# Fitting an antibody to the helices and loops of MJ0123

This site on MJ0123, an uncharacterized protein from Methanocaldococcus jannaschii, mixes greasy leucines, isoleucines and aromatic rings with charged side chains and exposed backbone. An antibody Fv has to cover the nonpolar surface while leaving the polar groups a partner or a route to water.

Target: MKINENKKDIKDIVNEILISLNINESINIEIKPMKQKIASFSFKTKTLRLNKYVVENFDEELLHYIILHELIHFKIKSINHGIKFENELRNYFSKNECDEIELKIIQKLI

Starting Fv: VH: QVQLQESGPGLVKPSQTLSLTCSFSGFSLSDPDIAAGWIRQPSGKGLEWLAHIIGERLTLYNPSLKSRLTISKDTSKNQVSLKITSVTAADTAVYFCARRHVREIGKPSWGQGTLVTVSS VL: DIQMTQSTSSLSASVGDRVTITCRASQSASQLVNWYQQKPGKAVKLLIYWADNRQSGVPSRFSGSGSGTDYTLTISSLQQEDFATYFCQQTYGGPVTFGQGTKLEIK

A model of the two together, with the target as the first chain:
């Protein structure tokens, strides 16, 4: 039983988050070797780009947080991390939980 | 042009506190996406990660040394500091400061290092 | 914690040689392994990040590979400026750890 128990379908994770954020627009998902970023969202092409190494090697908690972070930007139509962004994020995580997850991500990047 | 300059005491006696400062230019430590920290290299040995500070107050410490380490930053002076308490000869090393962007892969900058010797 | 071991501490080679430096993790580092170049009195330079990604500005003769516990840095045709010490680093789990280094010397 090798296929289902050790692998999470990235599209399912993205779709769950889109539903949770009440986003009805369709988006493109790209998974590729990204040289400088762990993820990005292009407003122009409505494309969520995920670093292939992140998808393959980060645990689900971190991956969920990374995708949520990018899709909140899409929902609020802004790259800013101001009050609108924070309000959306707090629907999912307390400040302490965000700090804890961010530190786990940052440690992998230092 | 990003530059990092370590400053330290050179010589410290056992049981004292070692204090190090890294001065940065070419970018601002007030940027919440900047992580800055310290790595050391004992003579003839490999590198050992010590600590990083990210944004205003997030800190990461090497757990084996955490009880003796304090990292802090002063954004007005664009400096990051490290204190190591109760030093021994094992703390003799070249100390490097480093910085990177937490949202970007593959762009760390390191200083040239400063030697600290712990000797009576 | 994940320990990184570079079994070769010193390696002699000539300009033009193909050189391979290895690093073994005590448990899987899931490709979050970087390679650094260190020269005396100089800032440490990132060469390869996340197993096989070459950093911008690094010559194409440098390459990395590996997964799980086994990682390699390869210099396809050694140049005079490549004589240095090379370190691997993992950032996947626990505290960040480095290998002990492999010193590459002129033969």
């Amino acid at each position: 039983m090798k296929i289902n128990e050790n692998k999470k379908d990235i599209k399912d994770i993205v779709n769950e988050i889109l539903i949770s954020l009440n986003i009805n627009e369709s988006i493109n998902i790209e998974i590729k070797p990204m040289k400088q970023k762990i993820a990005s969202f292009s407003f122009k092409t409505k494309t969520l780009r995920l670093n292939k190494y992140v998808v393959e090697n980060f645990d689900e908690e971190l991956l969920h947080y990374i995708i949520l972070h990018e899709l909140i930007h899409f929902k609020i139509k802004s790259i800013n991390h101001g009050i609108k962004f924070e309000n959306e994020l707090r629907n999912y995580f307390s400040k302490n939980e965000c700090d804890e997850i961010e530190l786990k991500i940052i440690q992998k990047l230092i | 042009q990003v530059q990092l300059q370590e400053s330290g005491p050179g010589l410290v006696k056992p049981s004292q506190t070692l204090s190090l400062t890294c001065s940065f230019s070419g970018f601002s430590l007030s940027d919440p996406d900047i992580a800055a920290g310290w790595i050391r290299q004992p003579s003839g040995k490999g590198l050992e990660w010590l600590a990083h500070i990210i944004g205003e107050r997030l800190t990461l410490y090497n757990p084996s040394l955490k009880s003796r380490l304090t990292i802090s930053k002063d954004t007005s002076k664009n400096q990051v500091s490290l204190k190591i308490t109760s030093v021994t000869a094992a703390d003799t090393a070249v100390y490097f400061c480093a910085r990177r962007h937490v949202r970007e892969i593959g762009k760390p900058s390191w200083g040239q290092g400063t030697l600290v010797t712990v000797s009576s | 914690d994940i320990q990184m071991t570079q079994s070769t501490s010193s390696l002699s080679a000539s300009v033009g040689d193909r050189v391979t430096i290895t690093c073994r993790a005590s448990q899987s580092a899931s490709q979050l392994v970087n390679w650094y170049q260190q020269k005396p009195g100089k800032a440490v330079k990132l060469l390869i990040y996340w197993a096989d990604n070459r950093q911008s500005g690094v010559p194409s003769r440098f390459s990395g590979s590996g997964s799980g516990t086994d990682y390699t840095l390869t210099i396809s045709s050694l140049q005079q400026e490549d004589f240095a010490t090379y370190f691997c680093q993992q950032t996947y789990g626990g505290p960040v750890t480095f290998g002990q280094g492999t010193k590459l010397e002129i033969k």

All structures and binding effects here are a computer model's plausible guesses, not measurements. Antibody residues carry HC (heavy chain) or LC (light chain), and residues without a prefix belong to the target. Numbering is sequential along each chain. Each variant is compared with the parent sequence, the best design so far.

1. Q: Does HC H52W + LC W50Y + LC D52F improve binding, or is it a liability? A: It is predicted to be a large liability. In the parent sequence, HC H52 touches I110, LC W50 covers Y53, V54, F58 and L109, and LC D52 hydrogen-bonds to Y53. The variant cannot be placed reliably on the target, so the cause stays open.

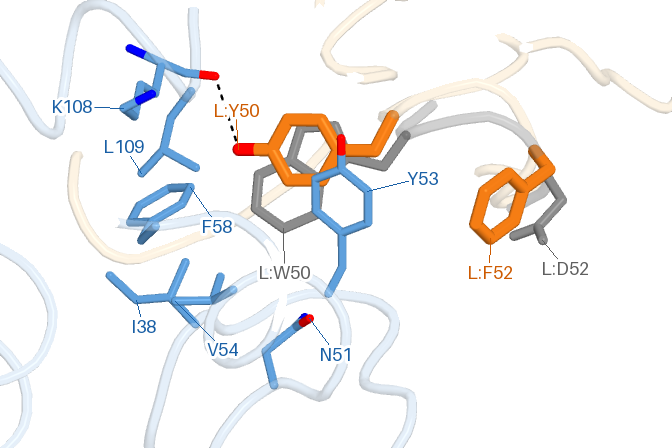
LC W50Y + LC D52F near Y53, V54 and F58, with old side chains gray, new ones orange and target residues blue. In every panel, a dashed line is a polar contact in that particular model; a bond that most other predictions lack is treated as absent in the text.

2. Q: What does HC R100I + LC D52M do to binding? A: It leaves predicted binding about unchanged. Isoleucine keeps the arginine's packing against L109 and I110 but loses its hydrogen bond to the L109 backbone. Methionine gives up the bond to Y53. New heavy-chain hydrogen bonds to Q36 and I38 may compensate.

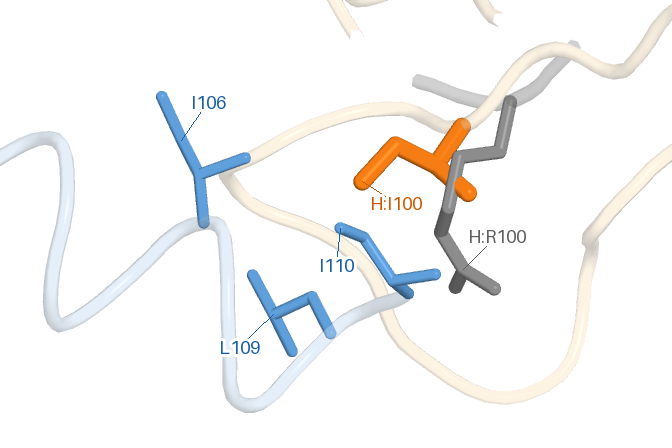
HC R100I beside target I106, L109 and I110.

3. Q: Does LC S30G represent an improvement? A: Yes, a slight predicted one, and it joins the parent sequence. This CDR-L1 position stops packing against N57 but keeps its backbone hydrogen bond there. LC Y92 now meets N57 and LC D52 rests against Y53, perhaps because glycine lets the surrounding loops settle.

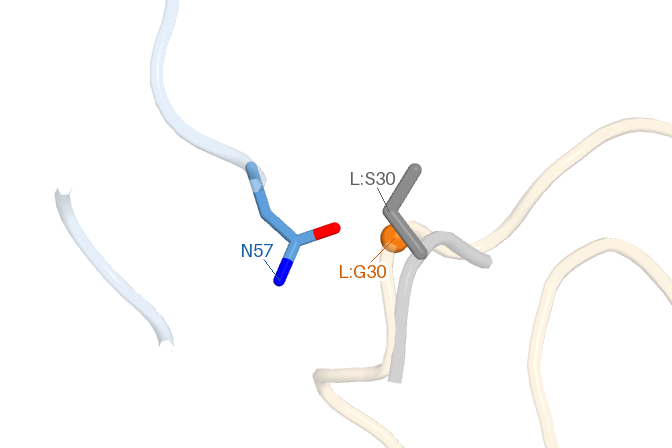
LC S30G beside target N57.

4. Q: With HC L58A + HC V102L + HC I105P, is binding tightened or loosened? A: Greatly loosened, by the look of the prediction. HC L58A gives up D99, while HC L102 adds L109. Proline, which has no backbone NH, loses the bond to Q36 and the packing along Q36 to I38. HC R100 also lets go of L109, suggesting that CDR-H3 fits poorly in this combination.

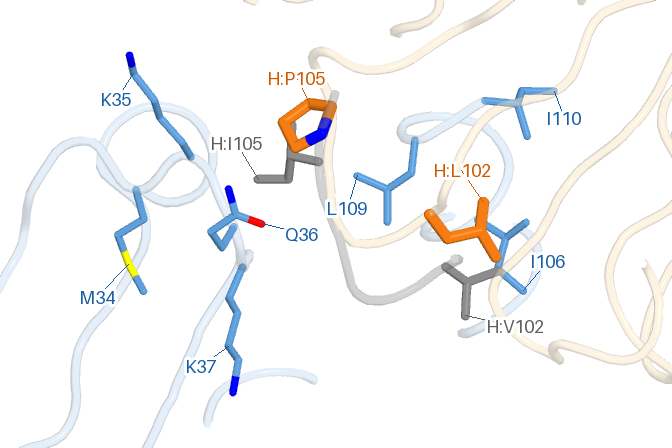
HC I105P + HC V102L with target K35, Q36, I106 and L109.

5. Q: Should HC L58A + HC R100A + LC G94S go into affinity maturation? A: Yes; the set boosts predicted binding, and all three are carried forward. HC A58 keeps only L103, HC A100 keeps only I110, and LC S94 preserves a backbone bond to Q107. Meanwhile HC E104 gains a salt bridge with K37, and LC T91 a backbone bond to Q107. Trimming bulk may let the loops reseat, though no single substitution can claim the gain.

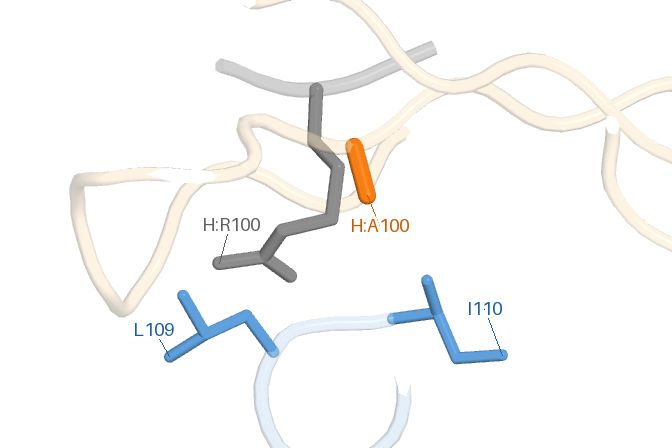
HC R100A beside target L109 and I110.

6. Q: Is LC V96H a help or a liability? A: Neither; it is computed to be neutral. Histidine in CDR-L3 stays against I110 and adds hydrogen bonds to Q107. However, HC W49 loses I110 and HC E104 loses its salt bridge, which may cancel the benefit.

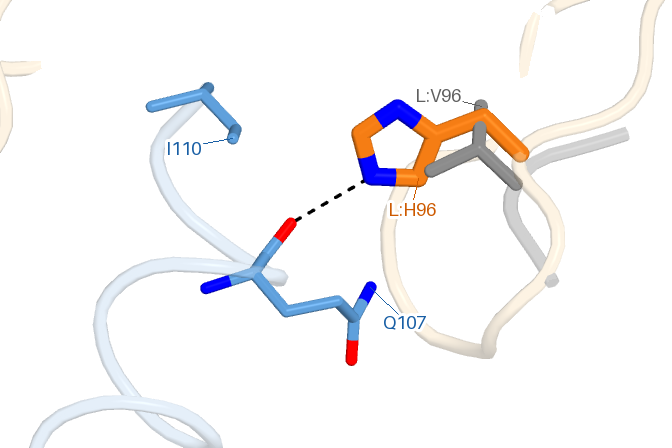
LC V96H beside target Q107 and I110.

7. Q: How does HC L60M + LC T91D affect binding? A: It impairs predicted binding. Methionine retains L103 and Q107 and adds K104. Aspartate still touches K108 but loses the threonine's hydrogen bonds to Q107 and K108. A carboxylate cannot donate a bond to a backbone carbonyl and is costly to bury, although either substitution could be responsible.

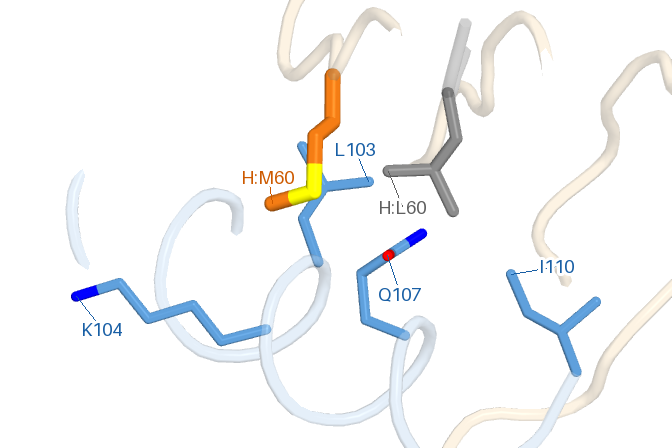
HC L60M among target L103, K104 and Q107.

8. Q: Is LC D52S an improvement? A: No; modelled binding is neither better nor worse. The aspartate hydrogen-bonds to Y53 and packs against it, whereas serine only grazes it. As variant 2 also suggests, this CDR-L2 bond seems dispensable.

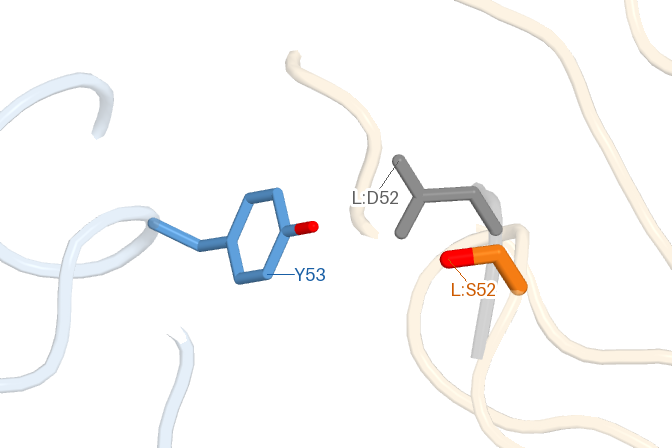
LC D52S beside target Y53.

9. Q: Does HC H52Y tighten or loosen binding? A: It loosens it, going by the prediction. Both rings touch I110, but with tyrosine the neighbors rearrange: HC W49 loses I110, HC I54 trades I106 for L103, and HC L60 loses L103. The larger ring may crowd this part of CDR-H2.

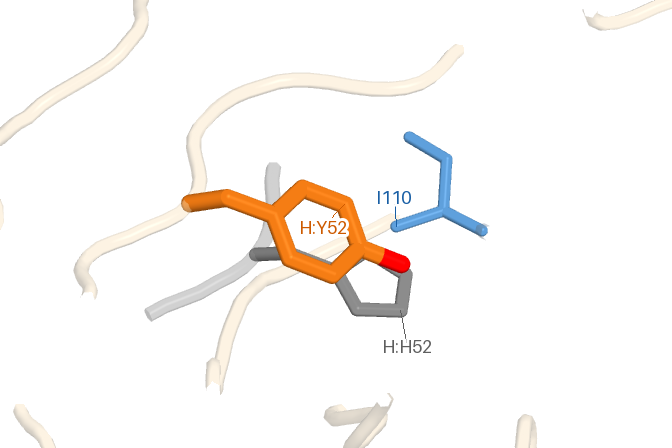
HC H52Y beside target I110.

10. Q: Does HC L60F + HC V102M + LC W50I belong in affinity maturation? A: No; it is predicted to undermine binding severely. Phenylalanine keeps the leucine's partners, and methionine shifts from I106 to target E102 and I105. LC W50 spans N51, Y53, V54, F58 and L109, while isoleucine reaches only Y53 and N57. Losing that broad aromatic cover is a likely cause, though it is not isolated here.

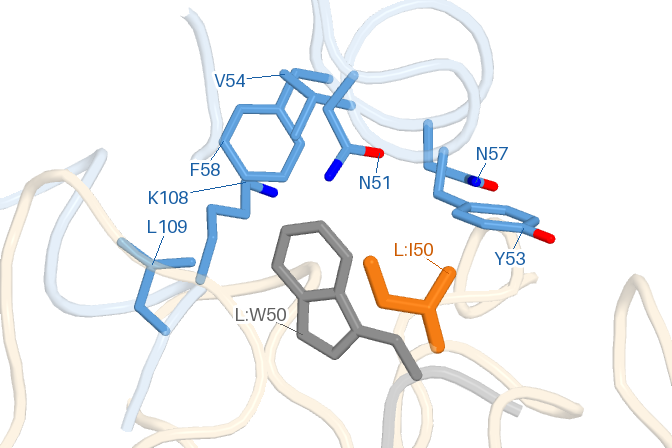
LC W50I with target Y53, V54, N57, F58 and L109.

11. Q: Does HC V102L + LC R54L help binding or hurt it? A: Neither, in the model. The longer HC L102 keeps I106 and extends to target E102 and I105, while LC L54 gives up a glancing contact with K35. Packing lost elsewhere, at L103 and I110, may offset the extra reach.

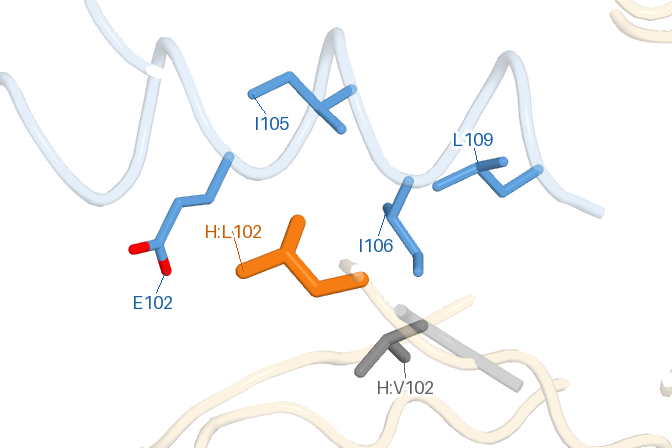
HC V102L beside target E102, I105 and I106.

12. Q: What does HC R57D + HC P108V + LC Y92W do to binding? A: Expected binding stays about the same. HC D57 forms a salt bridge with K95 but approaches the like-charged D99. Valine settles against I110, and tryptophan keeps the backbone bond to K108 while losing the tyrosine's bond to N57. Gains and costs appear to balance.

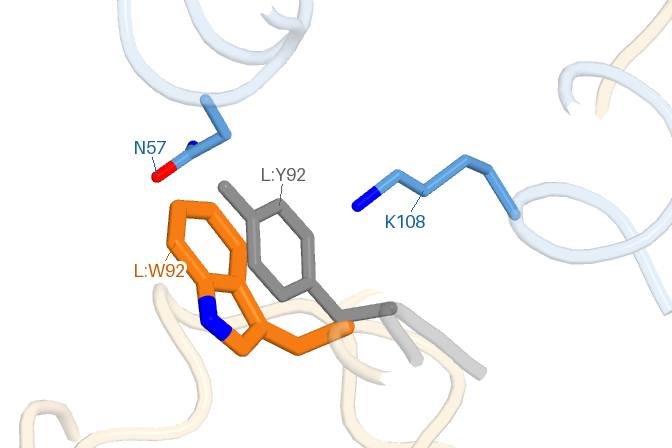
LC Y92W beside target N57 and K108.

13. Q: Does HC L60W + LC R54W + LC V96L represent an improvement? A: No, a predicted regression. HC W60 and LC L96 keep their predecessors' partners, and LC W54 makes no lasting contact, so the direct contacts explain little. Added bulk may shift the interface, since HC E104 loses its salt bridge and HC D33 nears the like-charged E102.

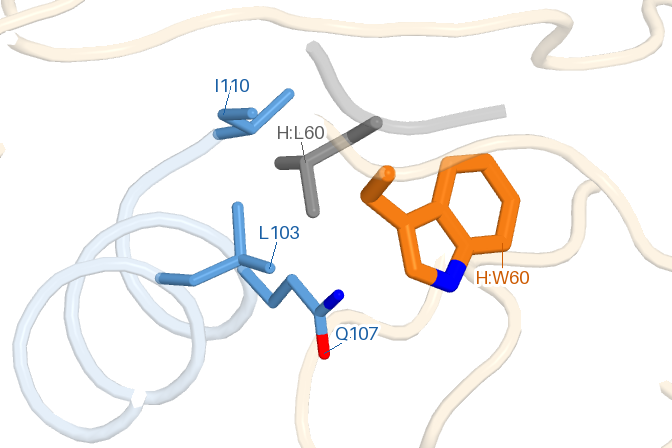
HC L60W with target L103, Q107 and I110.

14. Q: With LC T91G, is binding tighter or looser? A: Seemingly neither, as modelled. Glycine loses the side-chain contacts with K108 but keeps the backbone bond to Q107. Losing the K108 bond alone is therefore unlikely to explain variant 7, where the charge, the lost Q107 bond or HC L60M could matter more.

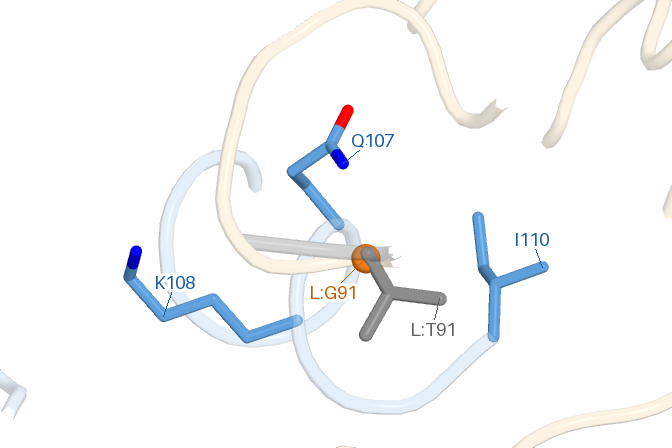
LC T91G beside target Q107 and K108.

15. Q: Should HC V102L + HC I105P go into affinity maturation? A: Yes; predicted binding rises, and both enter the parent sequence. Leucine spans target E102, I105 and I106. Proline surrenders the Q36 bond but rests on K37 and L109, and HC R103 gains a backbone bond to I38 and packing against H69. This design differs from variant 4 only by HC R100A + LC G94S, so the pair's value appears to depend on its surroundings.

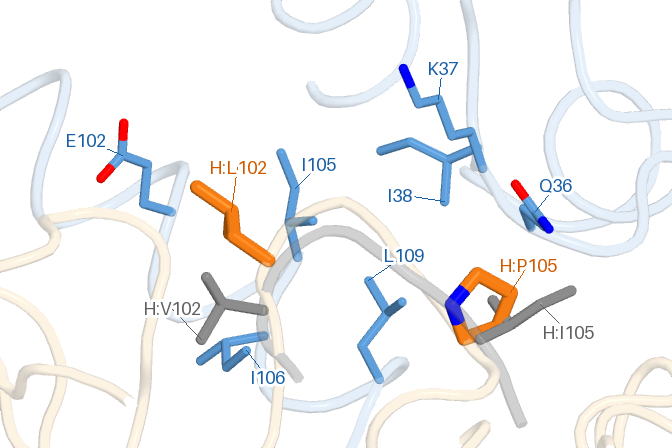
HC I105P + HC V102L with target K37, E102, I106 and L109.

16. Q: Is LC W50V an asset or a liability? A: A predicted liability. Tryptophan now touches I38, N51, Y53, V54, F58 and L109, and valine retains only Y53. This single substitution suggests that being hydrophobic is not enough: the patch needs a side chain wide enough to bridge it.

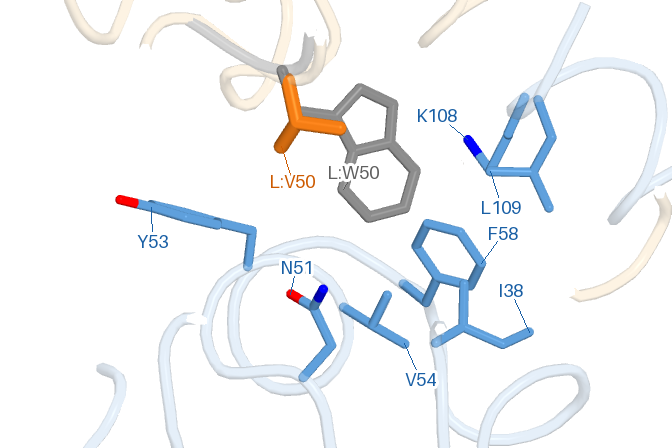
LC W50V with target I38, Y53, V54, F58 and L109.

17. Q: What effect does HC R103E + LC R54L have? A: It impairs computed binding. Glutamate keeps the backbone bond to I38 and gains a salt bridge with K37, but abandons H69. LC R54 now has a backbone bond to K35, which disappears with leucine. Either loss could count, despite the neutral result in variant 11.

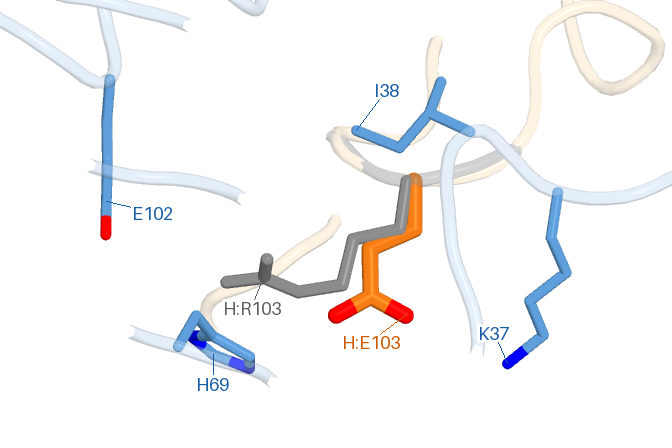
HC R103E with target K37, I38 and H69.

18. Q: Is HC R57D + HC E104L + LC Q31E an improvement? A: No; predicted binding hardly moves. HC D57 again sits near both K95 and D99, and HC L104 trades Q36 for K37. LC E31 stays on Y53 and gains a salt bridge with K2 and a bond to N57, but approaches E56. Each new charge meets both attraction and repulsion, which may cancel.

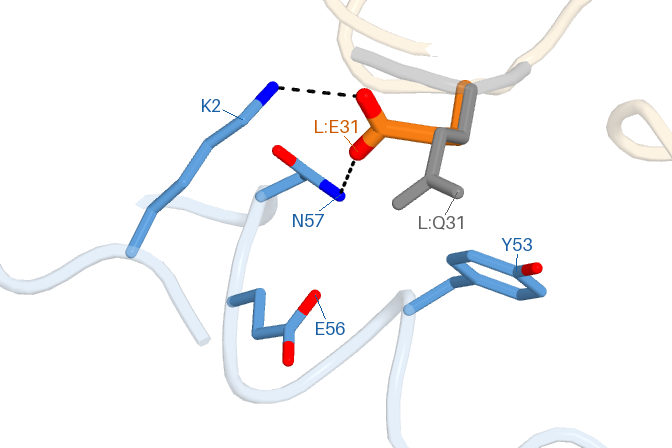
LC Q31E among target K2, Y53, E56 and N57.

19. Q: Does HC R103E + HC P105I + LC Q31R tighten or loosen binding? A: It loosens it greatly in the prediction. Glutamate hydrogen-bonds to H69 and H81 but lacks the arginine's packing on H69. Isoleucine regains the Q36 bond while losing L109, and LC R31 adds a bond to Y53. Lost packing may contribute, but the contacts do not readily explain so large a drop.

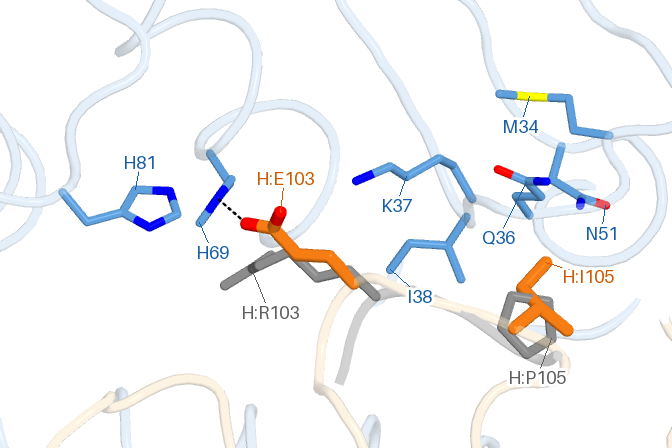
HC P105I + HC R103E with target Q36, I38, H69 and H81.

The best design overall is variant 15, predicted to bind far better than the start. It carries HC L58A + HC R100A + HC V102L + HC I105P + LC S30G + LC G94S.

Final Fv: VH: QVQLQESGPGLVKPSQTLSLTCSFSGFSLSDPDIAAGWIRQPSGKGLEWLAHIIGERATLYNPSLKSRLTISKDTSKNQVSLKITSVTAADTAVYFCARAHLREPGKPSWGQGTLVTVSS VL: DIQMTQSTSSLSASVGDRVTITCRASQSAGQLVNWYQQKPGKAVKLLIYWADNRQSGVPSRFSGSGSGTDYTLTISSLQQEDFATYFCQQTYGSPVTFGQGTKLEIK

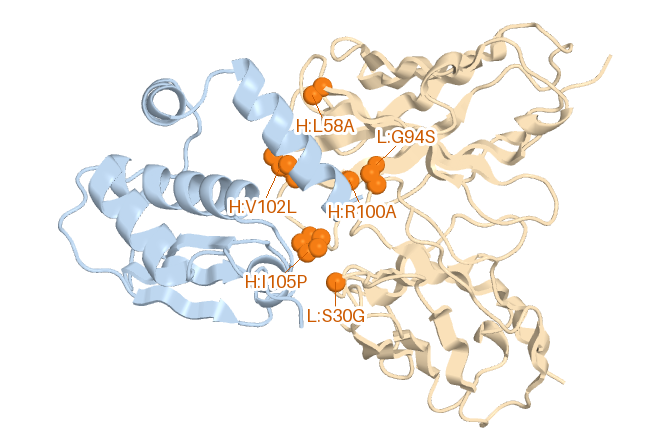
The final complex, with the target pale blue, the antibody pale orange and side chains that differ from the start as orange spheres.

The predictions favor a broad aromatic residue, LC W50, over the patch around Y53, F58 and L109. Along the target's last helix and terminal I110, they favor modest side chains: HC H52, HC L60, HC A100 and LC V96. In CDR-H3, HC L102 and HC P105 are favored together when HC A100 and LC S94 are present, with HC R103 reaching I38 and H69. Light-chain backbone bonds hold N57, Q107 and K108, and small residues suffice at LC 30, LC 52 and LC 91.

The clearest things to avoid are a small aliphatic residue at LC 50 and tyrosine at HC 52. Replacing HC L60, or putting an acid at HC 103 or LC 91, also looks unfavorable, though these appear only in combinations. Extra hydrogen bonds and salt bridges bring no dependable predicted gain, especially beside a like charge.